Client: The target is a protein adenylyltransferase from Methanobrevibacter: MIHKTQLSKSKNSNKRKQIAIDFANSLNNPEIEKIILFGSVARGEDNKDSDIDILIVTFNVDDDLMIEDEIYGKTFDILLETGEYLSVKMIDSEHYKRHINFSFYKNIEKDGVLIG

The starting nanobody, numbered sequentially along the chain, is: QVQLVESGGGVVQTGDSLMLSCTVSGHDLSKTPAGWFRQTPRKQREFVAAIRRSGTKNIYGNSVKGRFTVSRDNAKNMVYLRMNSLKPEDTAVYFCAVVVFERDSSGLYHLTLYWGQGTQVTVSS

Structure prediction before any mutation:
């Protein structure tokens, strides 16, 4: 009746996961250390109402960074083109390291997918 | 807290013009991407028009290009949608939206999409 093992072997790529990967590949800012997909899309539990959760870890953080301009533009374009919203979060590397034991960052370390 | 309130909707005739306004509170609009979307009962929310953060051309959906104009008044913290040559197909609830980077109390930055409650535009044939 159910072929659970065979279905897991042939699991198809997720549309929202591919959007996240394409977004990450489009970023060229040298201040970016890594880009992590997390949340329901990373766990394969997303639905049509899910945001695409992304953490960008940078070497520096500043409200006036060129990173902000690029993220604003690209996420807005993706929303306009696909209807999918990238819920981007950003933090500097030192803050990430200091807070690695907080539940938010622990969950990212557990379930997150490095995409850039 | 960021809040958006749309106004200016109503019932108009084919060929009329109408201006929608979106008042943004809790955030400085001057550097914020903002846009207009619309929804009919049977369809997904459709993109209408957007203002990018800085220095670039505004963007319009194909069905409204040439008829609608999006603009912003930074002194009043408002976004506008000027709608000319209205057609029955433009009948919808119109929503404004803004995207904001906000720093939370832990120091984590969030890109958050905010929506207004919507304003109805009805175009009679």
């Amino acid at each position: 009746m159910i072929h659970k093992t065979q279905l897991s072997k042939s699991k198809n790529s997720n549309k929202r996961k591919q959007i996240a990967i394409d977004f990450a590949n489009s970023l060229n800012n040298p201040e970016i250390e890594k880009i992590i997909l997390f949340g329901s899309v990373a766990r394969g539990e997303d639905n049509k109402d899910s945001d695409i959760d992304i953490l960008i870890v940078t070497f520096n953080v500043d409200d006036d960074l060129m990173i902000e301009d690029e993220i604003y533009g690209k996420t807005f374009d993706i929303l306009l083109e696909t209807g999918e919203y990238l819920s981007v979060k950003m933090i500097d590397s030192e803050h990430y390291k200091r807070h690695i034991n907080f539940s938010f960052y622990k969950n990212i370390e557990k379930d997150g997918v490095l995409i850039g | 807290q960021v809040q958006l309130v749309e106004s200016g909707g109503g019932v108009v005739q084919t060929g009329d013009s109408l201006m929608l306004s979106c008042t943004v509170s809790g955030h400085d609009l001057s550097k914020t991407p903002a846009g207009w979307f619309r929804q009919t009962p049977r369809k997904q929310r459709e993109f209408v028009a957007a203002i990018r953060r800085s220095g670039t051309k505004n963007i319009y959906g194909n069905s409204v290009k040439g008829r609608f104009t999006v603009s912003r008044d930074n002194a009043k913290n408002m976004v506008y949608l000027r709608m000319n040559s209205l057609k029955p197909e433009d009948t919808a609830v119109y929503f404004c939206a803004v995207v904001v980077f906000e720093r939370d109390s832990s120091g984590l930055y969030h890109l958050t999409l905010y929506w207004g409650q919507g304003t109805q535009v009805t175009v009679s044939s």

Consultant: All the structures and binding effects here come from computation rather than measurement.

Client: Is the L111A variant a stronger binder?

Consultant: No, it's predicted to be weaker. Leu111, in CDR3, nestles against the target's Tyr72, Thr75 and Val88. Alanine keeps the backbone hydrogen bonds to target Tyr85 and Val88 but loses those side-chain contacts, suggesting that the space between helix and strand needs filling. We keep the starting design.

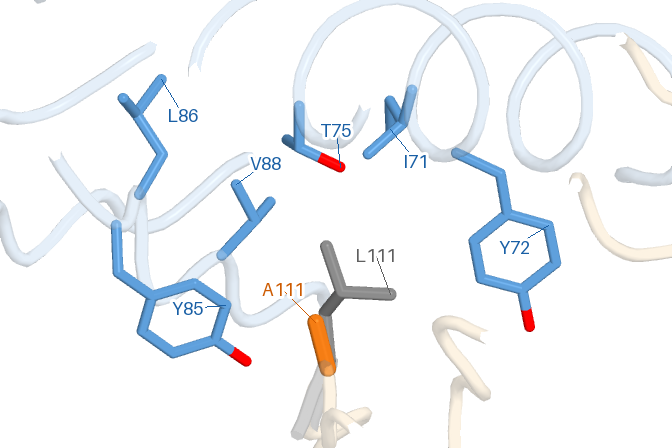
L111A beside target Tyr72, Thr75 and Val88, with the old side chain gray, the new one orange and the target's residues blue. Throughout, dashed lines are the polar contacts of just the one model drawn; some don't hold up in repeat predictions, and the text doesn't count them.

Client: Do I59L, V99T and H110L together improve complementarity with the target?

Consultant: No, modelled binding worsens. In CDR2, Leu59 only grazes target Leu80, which isoleucine rested against. In CDR3, the more polar Thr99 keeps target Phe76 but loses Tyr72, while Leu110 meets target Lys89 as histidine did. Thinner hydrophobic contact may be the cost, though no single change can be blamed.

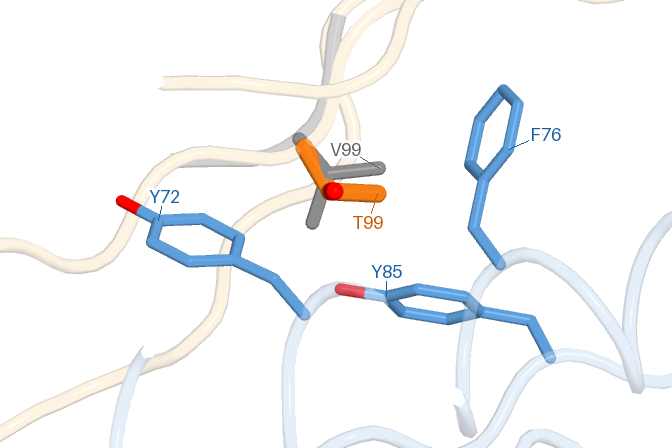
V99T with target Tyr72, Phe76 and Tyr85.

Client: Can you tell me whether Y109K improves affinity?

Consultant: Yes, predicted affinity improves. Tyr109, in CDR3, touches target Val61 and hydrogen-bonds to Asp63. Lysine trades these for a salt bridge to target Glu68, retaining both side-chain contact and backbone pairing with Met90. A long, positive side chain probably suits this acidic patch better. This becomes the running best.

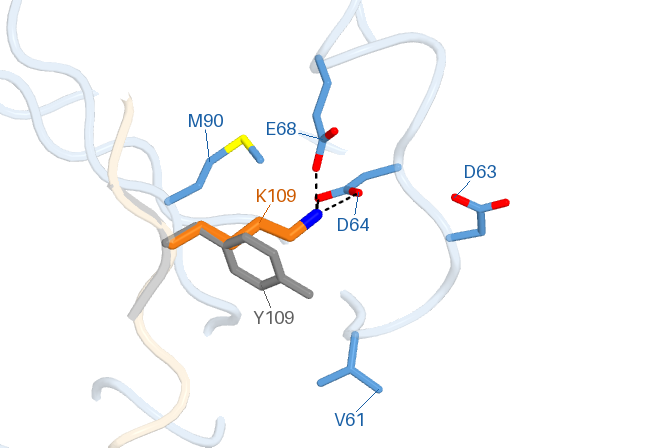
Y109K with target Asp63, Asp64, Glu68 and Met90.

Client: Does R53Y reduce affinity for the target?

Consultant: No, predicted affinity seems steady. Arg53, in CDR2, forms a salt bridge with target Asp69, and tyrosine lies against the same residue without one. That charge pair appears dispensable. The running best keeps arginine.

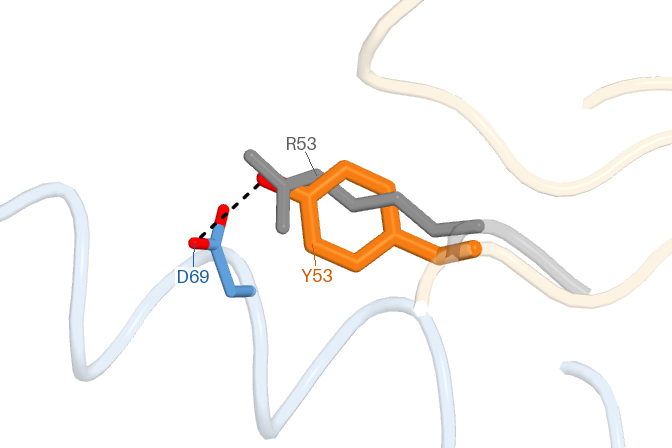
R53Y with target Asp69.

Client: Is the V99L variant a stronger binder?

Consultant: No, it's expected to bind about as well. Either side chain reaches target Tyr72, Phe76 and Tyr85, while the binder's Pro33 loses touch with Phe76. The extra carbon seems to fit without adding anything, so Val99 stays for now.

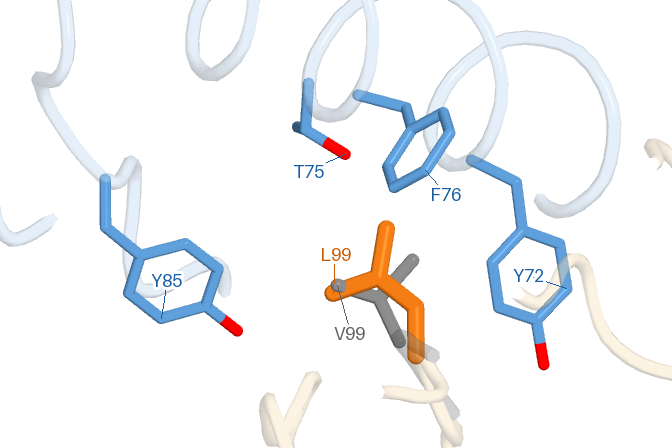
V99L with target Tyr72, Phe76 and Tyr85.

Client: Do P33L, V100P and S106R improve complementarity?

Consultant: No, computed binding worsens sharply. Leu33, in CDR1, meets target Tyr72 and Phe76 as proline did, and CDR3 positions 100 and 106 remain marginal. Elsewhere, the binder's Val99 loses target Phe76, Phe101 loses Val88, and Phe37 loses Leu79. Proline at 100 might distort the loop, but that change isn't isolated. None is kept.

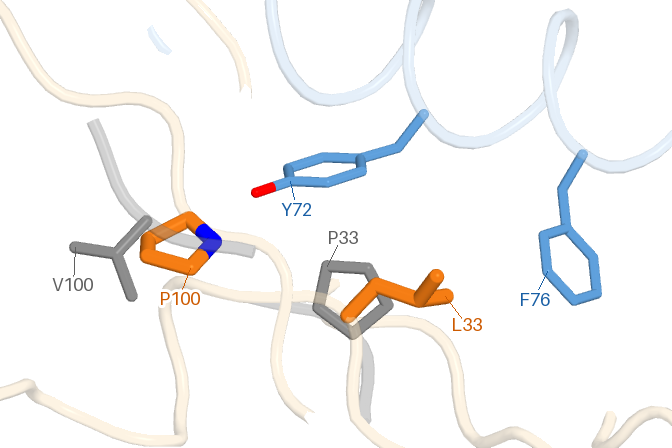
P33L and V100P with target Tyr72 and Phe76, the old binder overlaid on the new pose.

Client: Tell me whether K31R, V100A and T112K improve affinity.

Consultant: Yes, modelled affinity rises. Lys31, in CDR1, only brushes target Tyr72, whereas arginine lies against it and forms salt bridges with Glu68 and Asp69. Positions 100 and 112 hardly meet the target before or after. Arginine's broad, charged tip is a plausible cause, although the gain belongs to the set. All three enter the running best.

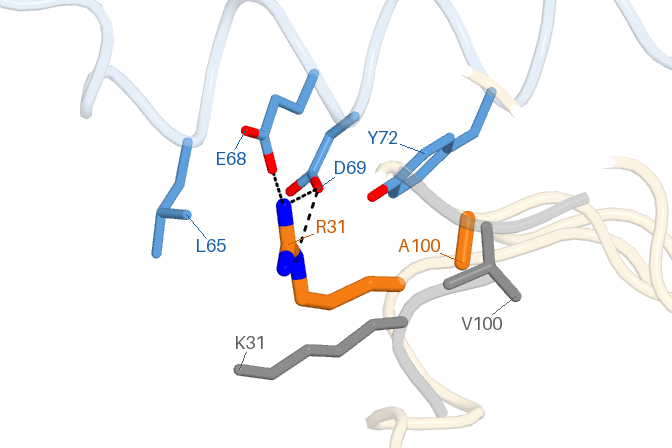
K31R and V100A with target Glu68, Asp69 and Tyr72.

Client: Do P33L, T56S, N58T and V99L reduce affinity?

Consultant: No, predicted affinity seems to increase. Both leucines sit against target Tyr72 and Phe76, as their predecessors did, and CDR2 positions 56 and 58 make no lasting contact. Framework Phe37 now reaches target Phe76, Arg31 swaps target Asp69 for Asp63, and Arg52 loses its bridge to target Asp77.

The leucines may fill the space around the aromatic rings better together. However, V99L alone was neutral and P33L appeared in a much poorer combination, so context seems to matter. All four carry forward.

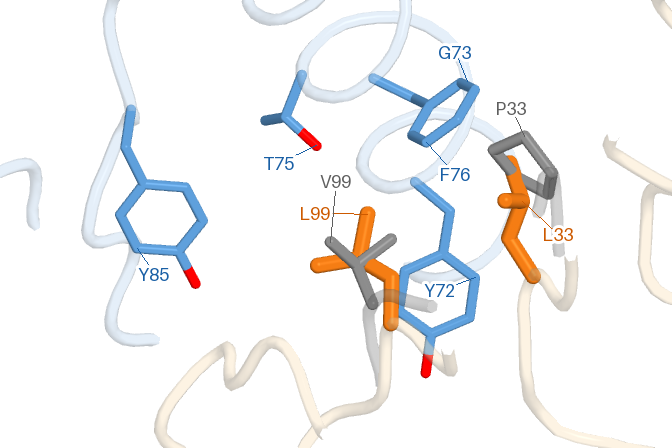
V99L and P33L with target Tyr72, Gly73 and Phe76.

Client: Is the variant with S106G, L108V and L111F a stronger binder?

Consultant: No, it's predicted to be far weaker. Within CDR3, Gly106 loses a backbone hydrogen bond to target His95, and the shorter Val108 no longer reaches target Phe104. Phe111 exchanges target Thr75 for Ile71, while the binder's Phe101 loses Val88. Crowding at 111 and lost reach at 108 could both contribute. The running best stands.

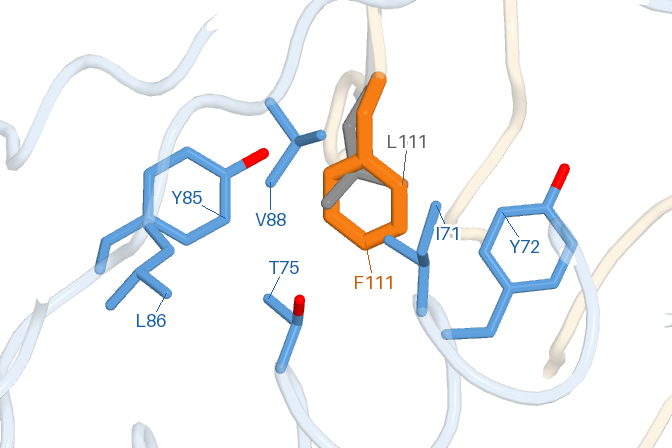
L111F with target Ile71, Tyr72, Thr75 and Val88.

Client: Do R52V, G107D and L111F improve complementarity?

Consultant: No, modelled binding is much worse, so they are dropped. Val52, in CDR2, loses arginine's contacts with target Asp69 and Gly73. Asp107, in CDR3, gains a hydrogen bond to target His95. Phe111 again leaves target Thr75, now reaching Glu68, Ile71 and Met90. Touching more residues needn't mean fitting better: the ring is suspect in both combinations, though never tried alone.

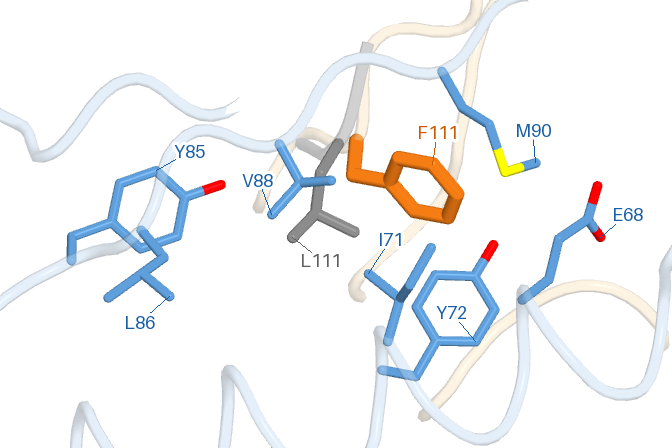
L111F with target Glu68, Ile71, Tyr72, Val88 and Met90.

Client: Can you say whether A50L, F101Y and L108I improve affinity?

Consultant: No, computed affinity drops steeply. Leu50, in CDR2, still touches target Phe76, and Ile108 adds target Tyr105 to its neighbours. Tyr101 keeps most of phenylalanine's contacts but replaces nonpolar contact with target Val88 by a hydrogen bond to its backbone. Burying a hydroxyl or crowding position 50 might be costly, but the contacts don't clearly explain so large a fall. We keep none.

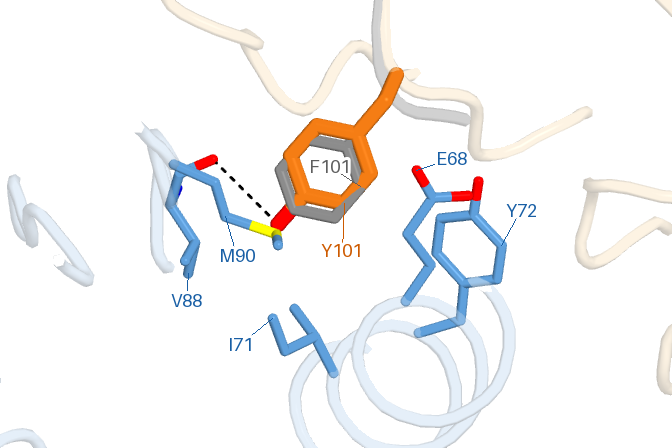
F101Y with target Glu68, Ile71, Tyr72, Val88 and Met90.

Client: Does R52E reduce affinity?

Consultant: No, predicted affinity seems unchanged. Glutamate loses Arg52's salt bridge and hydrogen bond to target Asp69, and its contact with Gly73. The binder's Arg53 picks up a bridge to Asp69, perhaps compensating. Arg52 stays, but this tolerance suggests that R52V wasn't the main problem earlier.

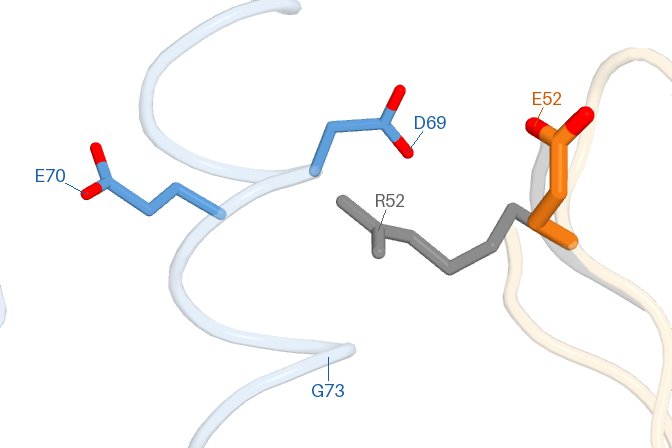
R52E with target Asp69, Glu70 and Gly73.

Client: Is the variant with R52G, K109L and H110E a stronger binder?

Consultant: No, it's expected to be much weaker and is set aside. Gly52 leaves the target, with Arg53 again stepping in. Leu109 holds target Met90 but forfeits lysine's salt bridges to Asp64 and Glu68. Glu110 touches target Lys89 without forming a bridge, and the binder's Phe37 loses Phe76 and Leu80. Removing positive charge from an acidic site is a likely contributor.

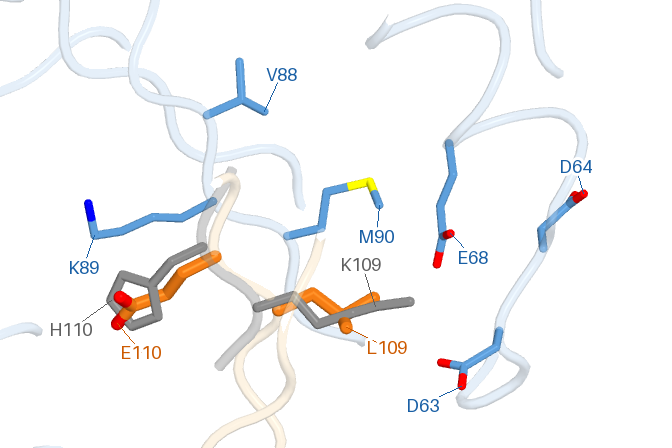
K109L and H110E with target Asp64, Glu68, Lys89 and Met90.

Client: Does I59Q improve complementarity?

Consultant: No, modelled binding is about the same. In the running best, Ile59 only skims target Phe76 and Asp77. Glutamine adds a hydrogen bond to Asp77, but at the rim this may merely replace one with water. Isoleucine stays.

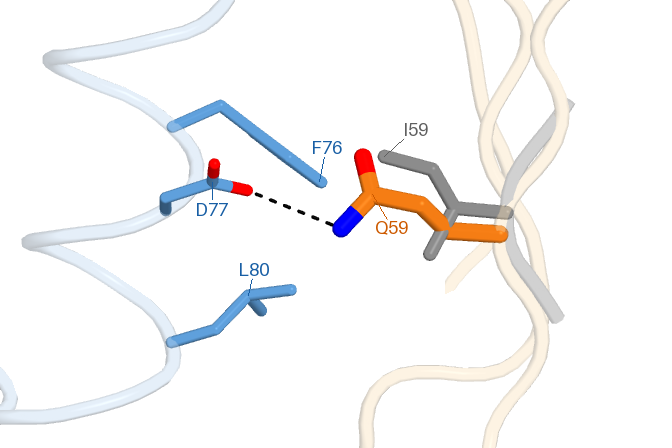
I59Q with target Phe76, Asp77 and Leu80.

Client: Tell me whether L99E improves affinity.

Consultant: No, predicted affinity drops. Glutamate gives up leucine's contacts with target Tyr72 and Phe76 for a hydrogen bond to Thr75. The binder's Arg31 and Arg52 also lose bridges to target Asp63 and Asp69, respectively. A charge probably sits poorly against this aromatic surface, so leucine remains.

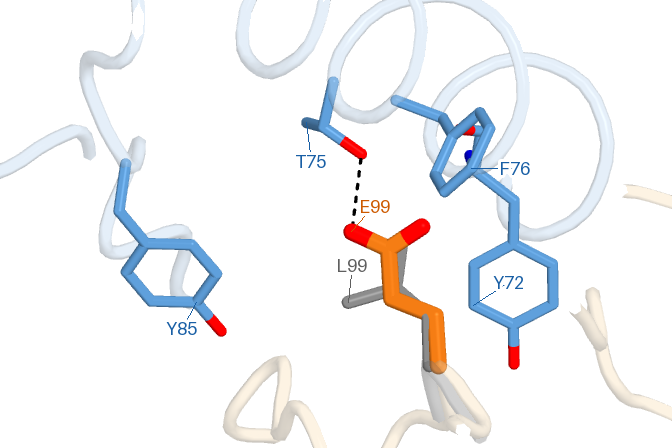
L99E with target Tyr72, Thr75 and Phe76.

Client: Do R52Y, L108D, K109A and K112W reduce affinity?

Consultant: Yes, computed affinity falls heavily. Tyr52 keeps only target Gly73. Asp108 hydrogen-bonds to target His95 but loses Lys89 and Phe104, Ala109 loses the bridges to target Asp64 and Glu68, and Trp112 stays peripheral. New bridges from the binder's Arg53 and Arg103 don't rescue it. The losses at 108 and 109 look the likeliest causes, and the set is discarded.

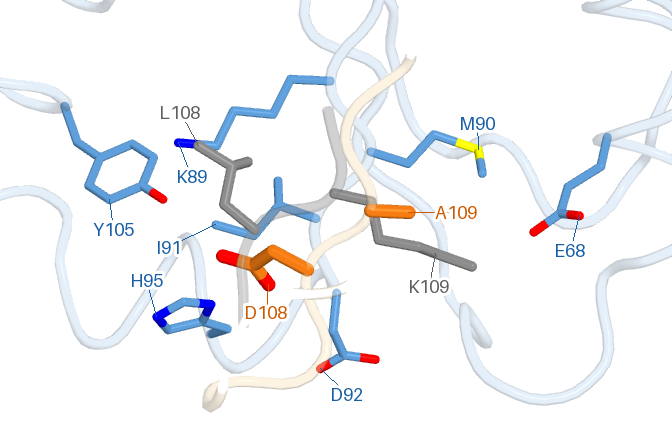
L108D and K109A with target Glu68, Lys89, Met90, Ile91 and His95.

Client: Which design is best overall?

Consultant: The one from round eight, carrying K31R, P33L, T56S, N58T, V99L, V100A, Y109K and T112K. Its interface is confidently modelled, and it's predicted to bind far better than the start.

Its sequence is: QVQLVESGGGVVQTGDSLMLSCTVSGHDLSRTLAGWFRQTPRKQREFVAAIRRSGSKTIYGNSVKGRFTVSRDNAKNMVYLRMNSLKPEDTAVYFCAVLAFERDSSGLKHLKLYWGQGTQVTVSS

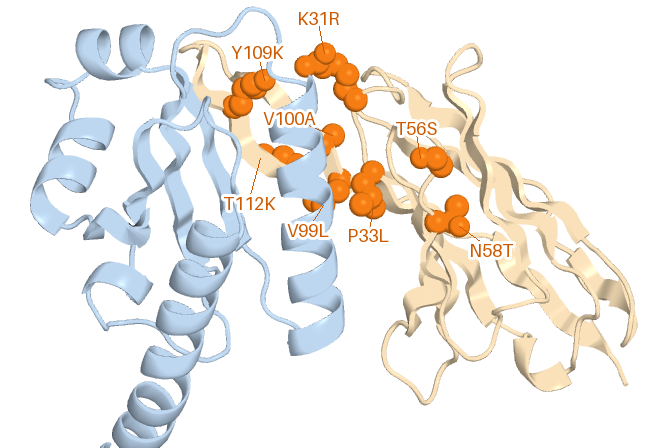
The whole final complex, with the target pale blue, the binder pale orange and side chains that differ from the start as orange spheres.

Client: What does this target want from a binder?

Consultant: The predictions favor nonpolar cover for the target's helix around Tyr72, Phe76 and Leu80, supplied by binder Leu33, Phe37, Phe47, Ala50, Phe101 and valine or leucine at 99. Along the target's strand, they favor backbone pairing from binder positions 109 and 111, with leucine at 111 filling the space beside Val88 and leucine at 108 reaching Phe104.

For the target's acidic Asp63, Asp64 and Glu68, they favor long, positive side chains: lysine at 109 and, less certainly, arginine at 31. Binder positions 52, 53 and 59 each tolerate a different chemistry.

They argue against alanine at 111 and glutamate at 99. On evidence from combinations only, also be wary of phenylalanine at 111, proline at 100, tyrosine at 101, leucine at 50, replacing Leu108, or removing the charge at 109.